Designing a nanobody against chloroplastic bifunctional protein FolD 4

The surface this nanobody covers is made mostly of loops, with short stretches of strand and helix, and mixes nonpolar patches with scattered charges. It belongs to the target, chloroplastic bifunctional protein FolD 4 from asterids. All structures and outcomes here are computed, and none has been confirmed by experiment.

Target sequence: MKESTGIVPGLDSSEQEVLEYISRFNDDPSVNGILVQLPLPSHMNEQNILNAVCIEKDVDGFNPLNIGRLAMRDREPLFVPCTPKGCIELLHRYGVPIKGKRAVVIGRSNIVGMPAALLLQREDATVSIVHSRTNNPEEITREADIVISAVGQPNMVRGSWIKPGAVVIDVGINPVEDANSPRGYRLVGDVCYEEASKIASAITPVPGGVGPMTIAMLLSNTLAAAKRANNFE

Starting nanobody: QVQLVETGGGLVQPGGSLKLSCAASGSISKALVTGWYRQAPGKQRELVATMFQDGSTYSEDSVKGRFTISRDNAKNTVYLQMNSLKPEDTAVYYCNALYYGYILPDYWGQGTQVTVSS

Predicted structure:
Amino acid sequence: MKESTGIVPGLDSSEQEVLEYISRFNDDPSVNGILVQLPLPSHMNEQNILNAVCIEKDVDGFNPLNIGRLAMRDREPLFVPCTPKGCIELLHRYGVPIKGKRAVVIGRSNIVGMPAALLLQREDATVSIVHSRTNNPEEITREADIVISAVGQPNMVRGSWIKPGAVVIDVGINPVEDANSPRGYRLVGDVCYEEASKIASAITPVPGGVGPMTIAMLLSNTLAAAKRANNFE
Amino acid sequence: QVQLVETGGGLVQPGGSLKLSCAASGSISKALVTGWYRQAPGKQRELVATMFQDGSTYSEDSVKGRFTISRDNAKNTVYLQMNSLKPEDTAVYYCNALYYGYILPDYWGQGTQVTVSS
């Protein structure tokens, strides 16, 4: 009792019905965390639904107030989005220094890229955010000691983009054709692993890198939500 | 959570055609990959055709040139056009979609029967 609760709307559910479920879960003291399984049916406004989750149960960390607190000095978010949290945890567990390092985050999504950049900045890195409008993104990336890539483009980041000895966290999950696979495809990251692994000092594989850590961070956020609900002193 | 529902199966003579439809409850344009599989009695489920997010496709050799996977993002529907049907195409046909998520959720329809017999 007291873990995350998934919202699984039926084909004929209305947005209002889902909002009512979220309201009941917000008010239910036995529910400590709320997850909304994406994608939602196309007739529903995803932002409306996600914003209805109360901040104390928003274990995915999607509420704008959590992100705002993450960006501000002397403010603490209740939850950090799980994927960028997992990226930072990987750096810590592998003993990668962050303070004073140059970091590049490729991709500026609200749920991965931007929170990852904010987390790196909070740990005293100098951060550049690279995106589709960036001129000469490979040149900027080549200067980084730490690279986090979250763009959703298979093998876009080549080995020539990577500073010798850099640490590369590859968040991308991209199906590519593979006639030798029973499903006709395999999963690869945004970073060309074959090229980059010869140059980087460490690189996360896809699959098997960021994904498992993201699940661990979700469990950690869910535990934190449960501790807050039971801590009243 | 995505629900997939296949329609369009039936009985057809050899050489005939059928078009299968797979309606999705979630936005099909957000799927990482969509595909059609089939399972004949007593056999394992096998891949028929795959469509990637960029619209490129892959088909198994046994159906290449005869079957075409396509999609209509506005209708949240994936199609399988089957031409020049043969008795060995007889199977239950399943729609599949892989979406982004913590476990990379993989959704399957309940299947539609295609029978090719003279």
């Amino acid at each position: 009792m007291k873990e995350s609760t998934g919202i699984v709307p039926g084909l004929d559910s209305s947005e209002q019905e889902v909002l009512e479920y979220i309201s009941r879960f917000n008010d239910d003291p036995s529910v400590n965390g709320i997850l909304v399984q994406l994608p939602l049916p196309s007739h529903m406004n995803e932002q409306n639904i996600l914003n209805a989750v109360c901040i104390e149960k928003d274990v995915d960390g999607f509420n704008p107030l959590n992100i705002g607190r993450l960006a501000m000095r002397d403010r603490e978010p209740l939850f950090v989005p799980c994927t960028p949290k997992g990226c930072i945890e990987l750096l810590h567990r592998y003993g990668v220094p962050i303070k004073g390092k140059r970091a590049v985050v490729i991709g500026r999504s609200n749920i991965v890229g931007m929170p990852a950049a904010l987390l790196l900045q909070r740990e005293d890195a100098t951060v550049s955010i690279v995106h589709s409008r960036t001129n000469n993104p490979e040149e900027i990336t080549r200067e980084a000691d730490i690279v986090i890539s979250a763009v959703g483009q298979p093998n876009m980041v080549r080995g020539s983009w990577i500073k010798p000895g850099a640490v590369v966290i590859d968040v991308g999950i991209n199906p590519v054709e593979d006639a030798n696979s029973p499903r006709g495809y395999r999963l690869v990251g945004d970073v060309c692993y074959e090229e980059a692994s010869k140059i980087a000092s460490a690189i996360t594989p896809v699959p098997g890198g960021v994904g498992p850590m993201t699940i661990a961070m979700l469990l950690s956020n869910t535990l934190a939500a449960a501790k807050r609900a039971n801590n009243f002193e | 959570q995505v629900q997939l529902v296949e329609t369009g199966g039936g009985l057809v003579q050899p050489g005939g055609s059928l078009k299968l439809s797979c309606a999705a409850s979630g936005s099909i344009s957000k799927a990482l990959v969509t595909g059609w599989y089939r399972q004949a009695p007593g056999k394992q489920r096998e891949l028929v055709a795959t469509m990637f997010q960029d619209g490129s496709t892959y088909s198994e050799d046994s159906v290449k040139g005869r079957f075409t996977i396509s999609r209509d993002n506005a209708k949240n529907t994936v199609y399988l056009q089957m031409n020049s049907l043969k008795p060995e195409d007889t199977a239950v046909y399943y729609c599949n979609a892989l979406y982004y998520g913590y476990i990379l959720p993989d959704y399957w329809g309940q299947g539609t029967q295609v029978t090719v017999s003279s």

Residues are numbered sequentially along each chain, without an antibody numbering scheme. Every replacement is in the binder, and each trial is compared with the working design, the best so far, which is initially the starting nanobody.

Trial 1. Is there any predicted binding penalty from Y100F, in CDR3?

Result: Yes, a penalty. Y100 only grazes the target's T83 and I173, yet with phenylalanine there is no reliable pose. The ring remains and only the hydroxyl is removed, so that group may matter more than these faint contacts suggest. Y100 stays.

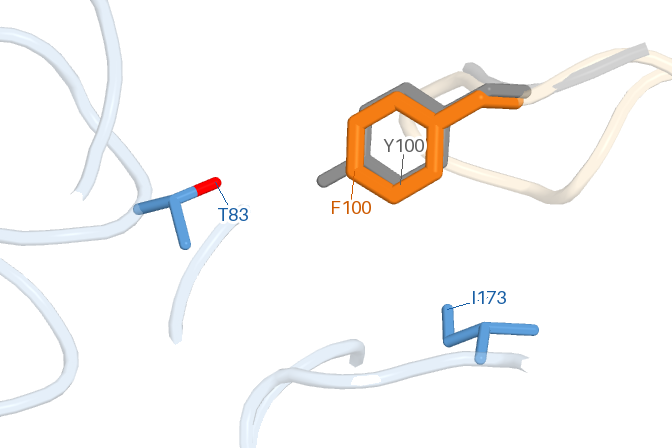
Y100F near the target's T83 and I173, with the old side chain gray, the new one orange and target residues blue. The close-ups each come from a single predicted structure, whose polar contacts are dashed; the text goes by what most predictions agree on, which may be fewer bonds.

Trial 2. In what direction, if any, would Y102R, in CDR3, move predicted binding?

Result: It stays about where it was. Tyrosine hydrogen-bonds to the target's D60 and rests against D60, T214 and L218. Arginine forms a salt bridge with D60 but gives up the other packing, plausibly an even trade. New backbone hydrogen bonds from the binder's Q1 and S25 bring no net gain, and the working design is unchanged.

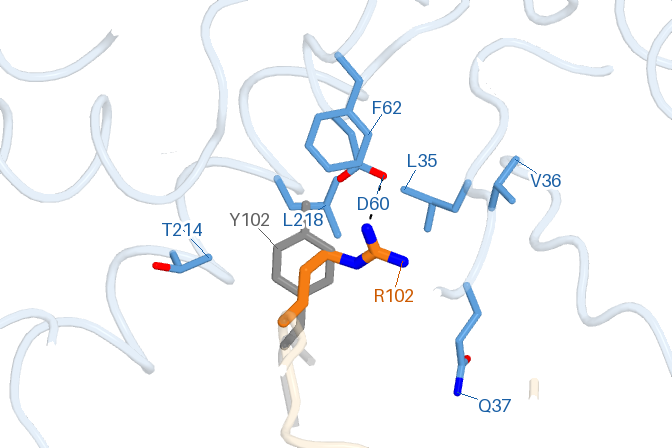
Y102R among target residues including D60, T214 and L218.

Trial 3. What is the predicted effect of T34S in CDR1 together with G101V and Y102R in CDR3?

Result: Positive. Position 34 has no lasting target contact before or after. V101 packs against the target's L38, where glycine offered nothing. R102 pairs with D60 and hydrogen-bonds to the backbone of the target's V36, while the binder's I103 gains contact with the target's I215. Since Y102R alone was neutral, the gain seems to need at least one of its companions, though neither is isolated. All three enter the working design.

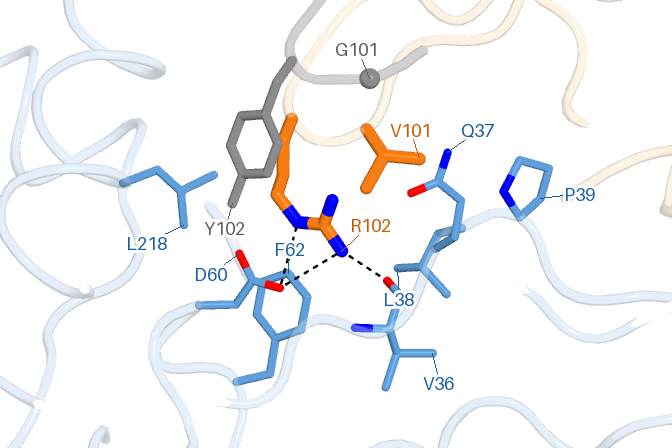
Y102R and G101V beside target residues including V36, L38 and D60.

Trial 4. Does Y58D, in CDR2, raise predicted binding?

Result: It doesn't; binding is roughly flat. Tyrosine lies against the target's E177, A179 and G184. Aspartate keeps only E177, placing like charges close together, and the binder's T50 loses its hydrogen bond to the backbone of the target's R183. These apparent drawbacks cost little overall, but the replacement is not kept.

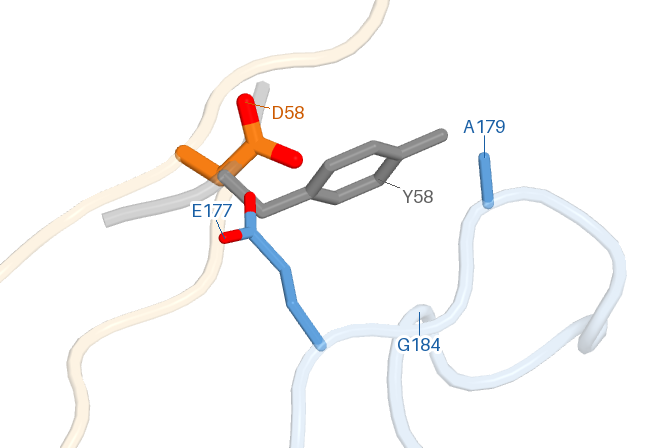
Y58D beside the target's E177, A179 and G184.

Trial 5. Is R102S, in CDR3, expected to hurt or help binding?

Result: It hurts badly. Arginine supplied the salt bridge to the target's D60 and the hydrogen bond to V36, and with serine the complex has no dependable pose. Tyrosine and arginine both reach D60, so serine is probably too short for this site. R102 stays.

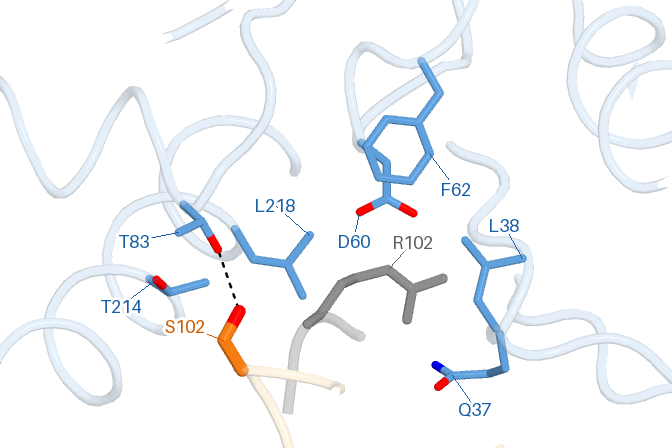
R102S with target residues including D60, F62 and T214.

Trial 6. Does Y58T, in CDR2, carry any predicted binding penalty?

Result: None; it's a bonus. Like aspartate, threonine touches only the target's E177, and T50's hydrogen bond is again lost. This time the binder's Y37 and N96 gain hydrogen bonds to the target's R183. A smaller side chain may let the binder settle around R183, with threonine avoiding the repulsion that aspartate brings. T58 joins the working design.

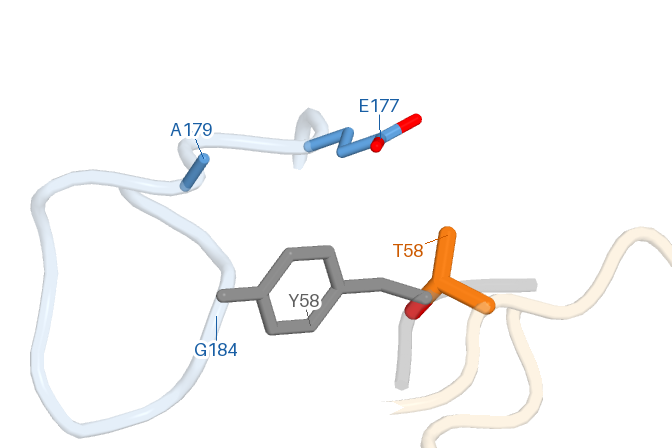
Y58T next to the target's E177, A179 and G184.

Trial 7. Which way, if at all, would Q53R and T58Y in CDR2, with V101P in CDR3, move predicted binding?

Result: Sharply downward. Position 53 goes from no stable contact to brushing the target's G152. Y58 recovers its earlier contacts, and P101 meets the target's I173 instead of L38. The binder's I103 shifts from the target's I215 to L35, and packing is lost between R102 and the target's D60 and between Y37 and the target's R183. Proline may distort CDR3, but the blame cannot be assigned to one replacement. None is kept.

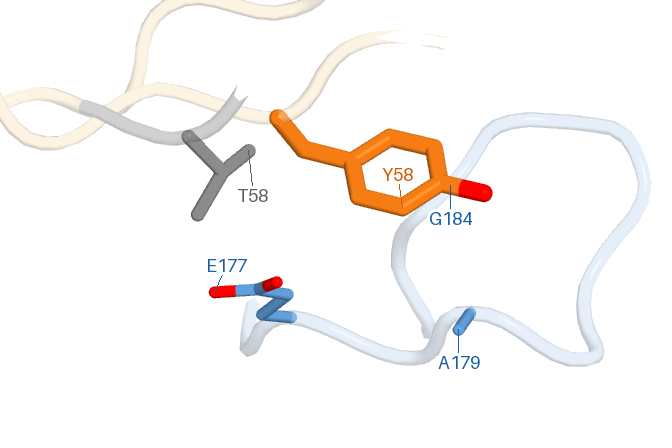
T58Y with the target's E177, A179 and G184.

Trial 8. What, is the predicted effect of S56T, in CDR2?

Result: Neutral. Neither side chain holds a contact with the target, so the extra methyl group presumably has nothing to meet. The binder's V5 picks up the target's L11 without a clear benefit, and S56 stays.

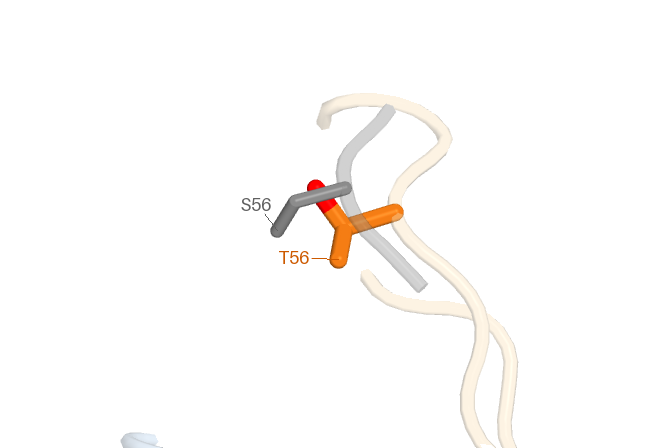
S56T, with no target residue near enough to be drawn.

Trial 9. Is G26E, in CDR1, predicted to raise binding?

Result: No, it lowers it. Glycine lightly touches the target's P39, L40 and P41, whereas glutamate packs against P39. That nonpolar stretch offers no partner for a charge, and the loop may also need glycine's backbone freedom. G26 stays.

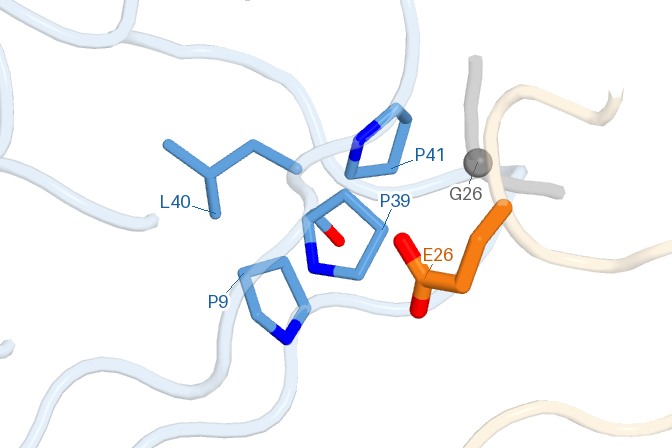
G26E beside the target's P39, L40 and P41.

Trial 10. Would D106Y, in CDR3, hurt or help predicted binding?

Result: It hurts greatly. Aspartate forms a salt bridge with the target's R183, and with a bulky, neutral tyrosine in its place no trustworthy pose emerges. The charge pair appears to be an anchor, and D106 is retained.

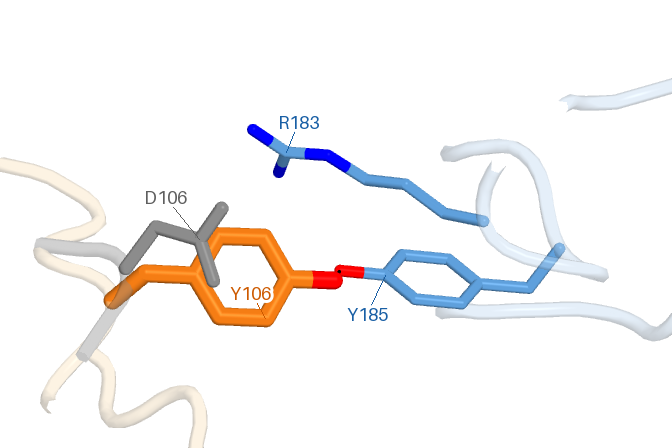
D106Y near the target's R183 and Y185.

Trial 11. Is any binding penalty expected from Y99P, in CDR3?

Result: Yes, a large one. Tyrosine packs against the target's P39, while proline makes no steady contact. The binder's Y37 also loses its hold on the target's R183, and its F52 leaves the target's V176. Such distant losses suggest that proline alters the loop and the way the binder sits. Y99 stays.

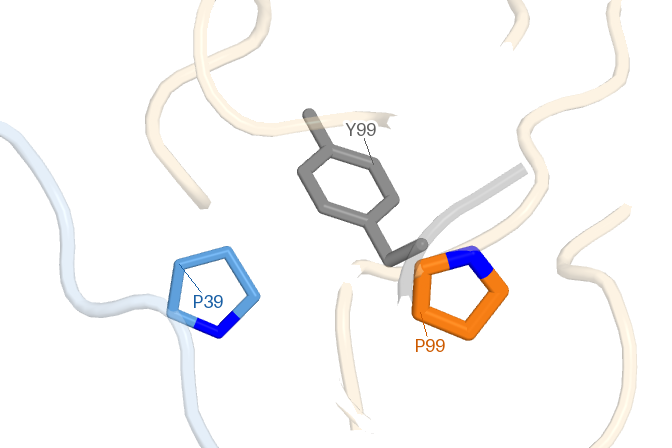
Y99P beside the target's P39.

Trial 12. In what direction, if any, would N96Y, at the base of CDR3, shift predicted binding?

Result: Far downward. Asparagine hydrogen-bonds to the target's R183, and tyrosine bonds to both R183 and Y185. However, the binder's framework residues Y37 and L47 lose their contacts with R183. The large ring probably crowds the arginine out of place, costing more than the new bond returns. N96 stays.

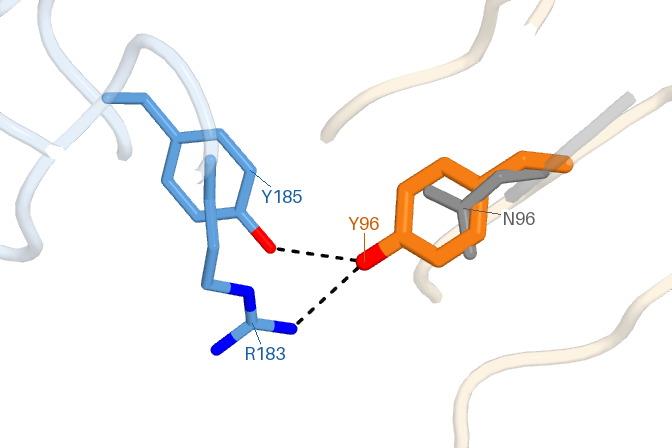
N96Y with the target's R183 and Y185.

Trial 13. How do D54S and T58Y in CDR2, with V101I in CDR3, affect predicted binding?

Result: Negatively. Position 54 has no stable contact in either form, and I101 packs against the target's L38 as valine did. Y58 again covers the target's E177, A179 and G184. Undoing the gain of trial 6 is a plausible cause, though the other replacements may contribute. The working design is unchanged.

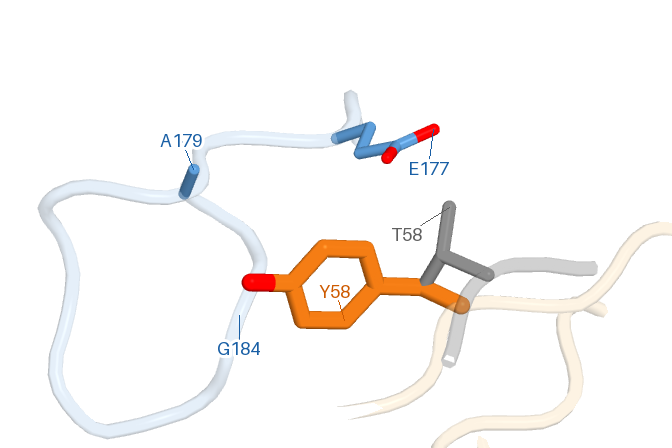
T58Y alongside the target's E177, A179 and G184.

Trial 14. Does V101F, in CDR3, increase predicted binding?

Result: It doesn't; binding is about level. Phenylalanine keeps valine's contact with the target's L38 and also reaches F62. The site seems to have room for a larger nonpolar group without rewarding it, so V101 stays.

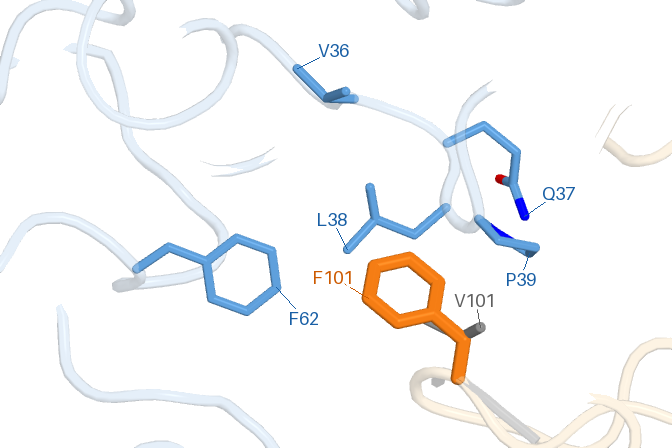
V101F among target residues including L38 and F62.

Trial 15. Is P105S, in CDR3, predicted to hurt or help binding?

Result: It helps greatly. Neither residue makes a lasting target contact, so local contacts do not explain the gain. Elsewhere, the binder's Q1, V5 and S27 gain contacts with the target's Q37, L11 and L40, respectively, while its F52 leaves the target's V176. Removing proline's backbone constraint may let the binder seat itself better. S105 is kept.

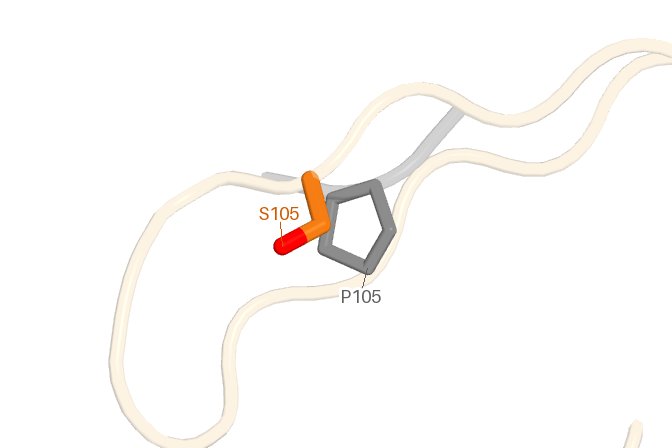
P105S, with no target residue close enough to be shown.

The best design overall carries T34S, Y58T, G101V, Y102R and P105S. Its interface is modelled with confidence, and its predicted binding is far better than that of the start.

Final nanobody: QVQLVETGGGLVQPGGSLKLSCAASGSISKALVSGWYRQAPGKQRELVATMFQDGSTTSEDSVKGRFTISRDNAKNTVYLQMNSLKPEDTAVYYCNALYYVRILSDYWGQGTQVTVSS

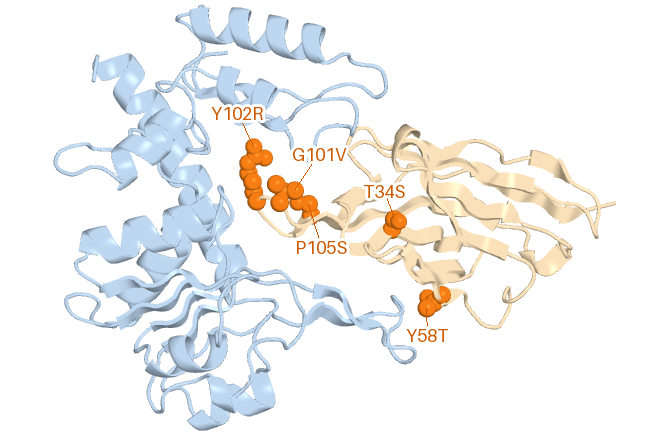
The final complex, with the target pale blue, the binder pale orange and side chains that differ from the start as orange spheres.

The predictions favor a binder that engages two charged target residues. R183 wants an acidic partner at binder position 106 and a compact hydrogen-bonding side chain at 96, with the binder's Y37 and L47 undisturbed. D60 wants a long side chain at 102 that can bond to it, such as arginine.

Around these anchors, the predictions favor tyrosine at binder position 99 against the target's P39, and a nonpolar side chain at 101 against L38, where valine suffices. They also favor tyrosine at 100, whose hydroxyl may be what bonds to the backbone of the target's V171 in the final model. Small, neutral threonine suits position 58, near the target's E177, and serine suits 105. They argue against proline at 99 or 105, bulky rings at 96 or 106, serine at 102, phenylalanine at 100 and glutamate in place of the binder's G26.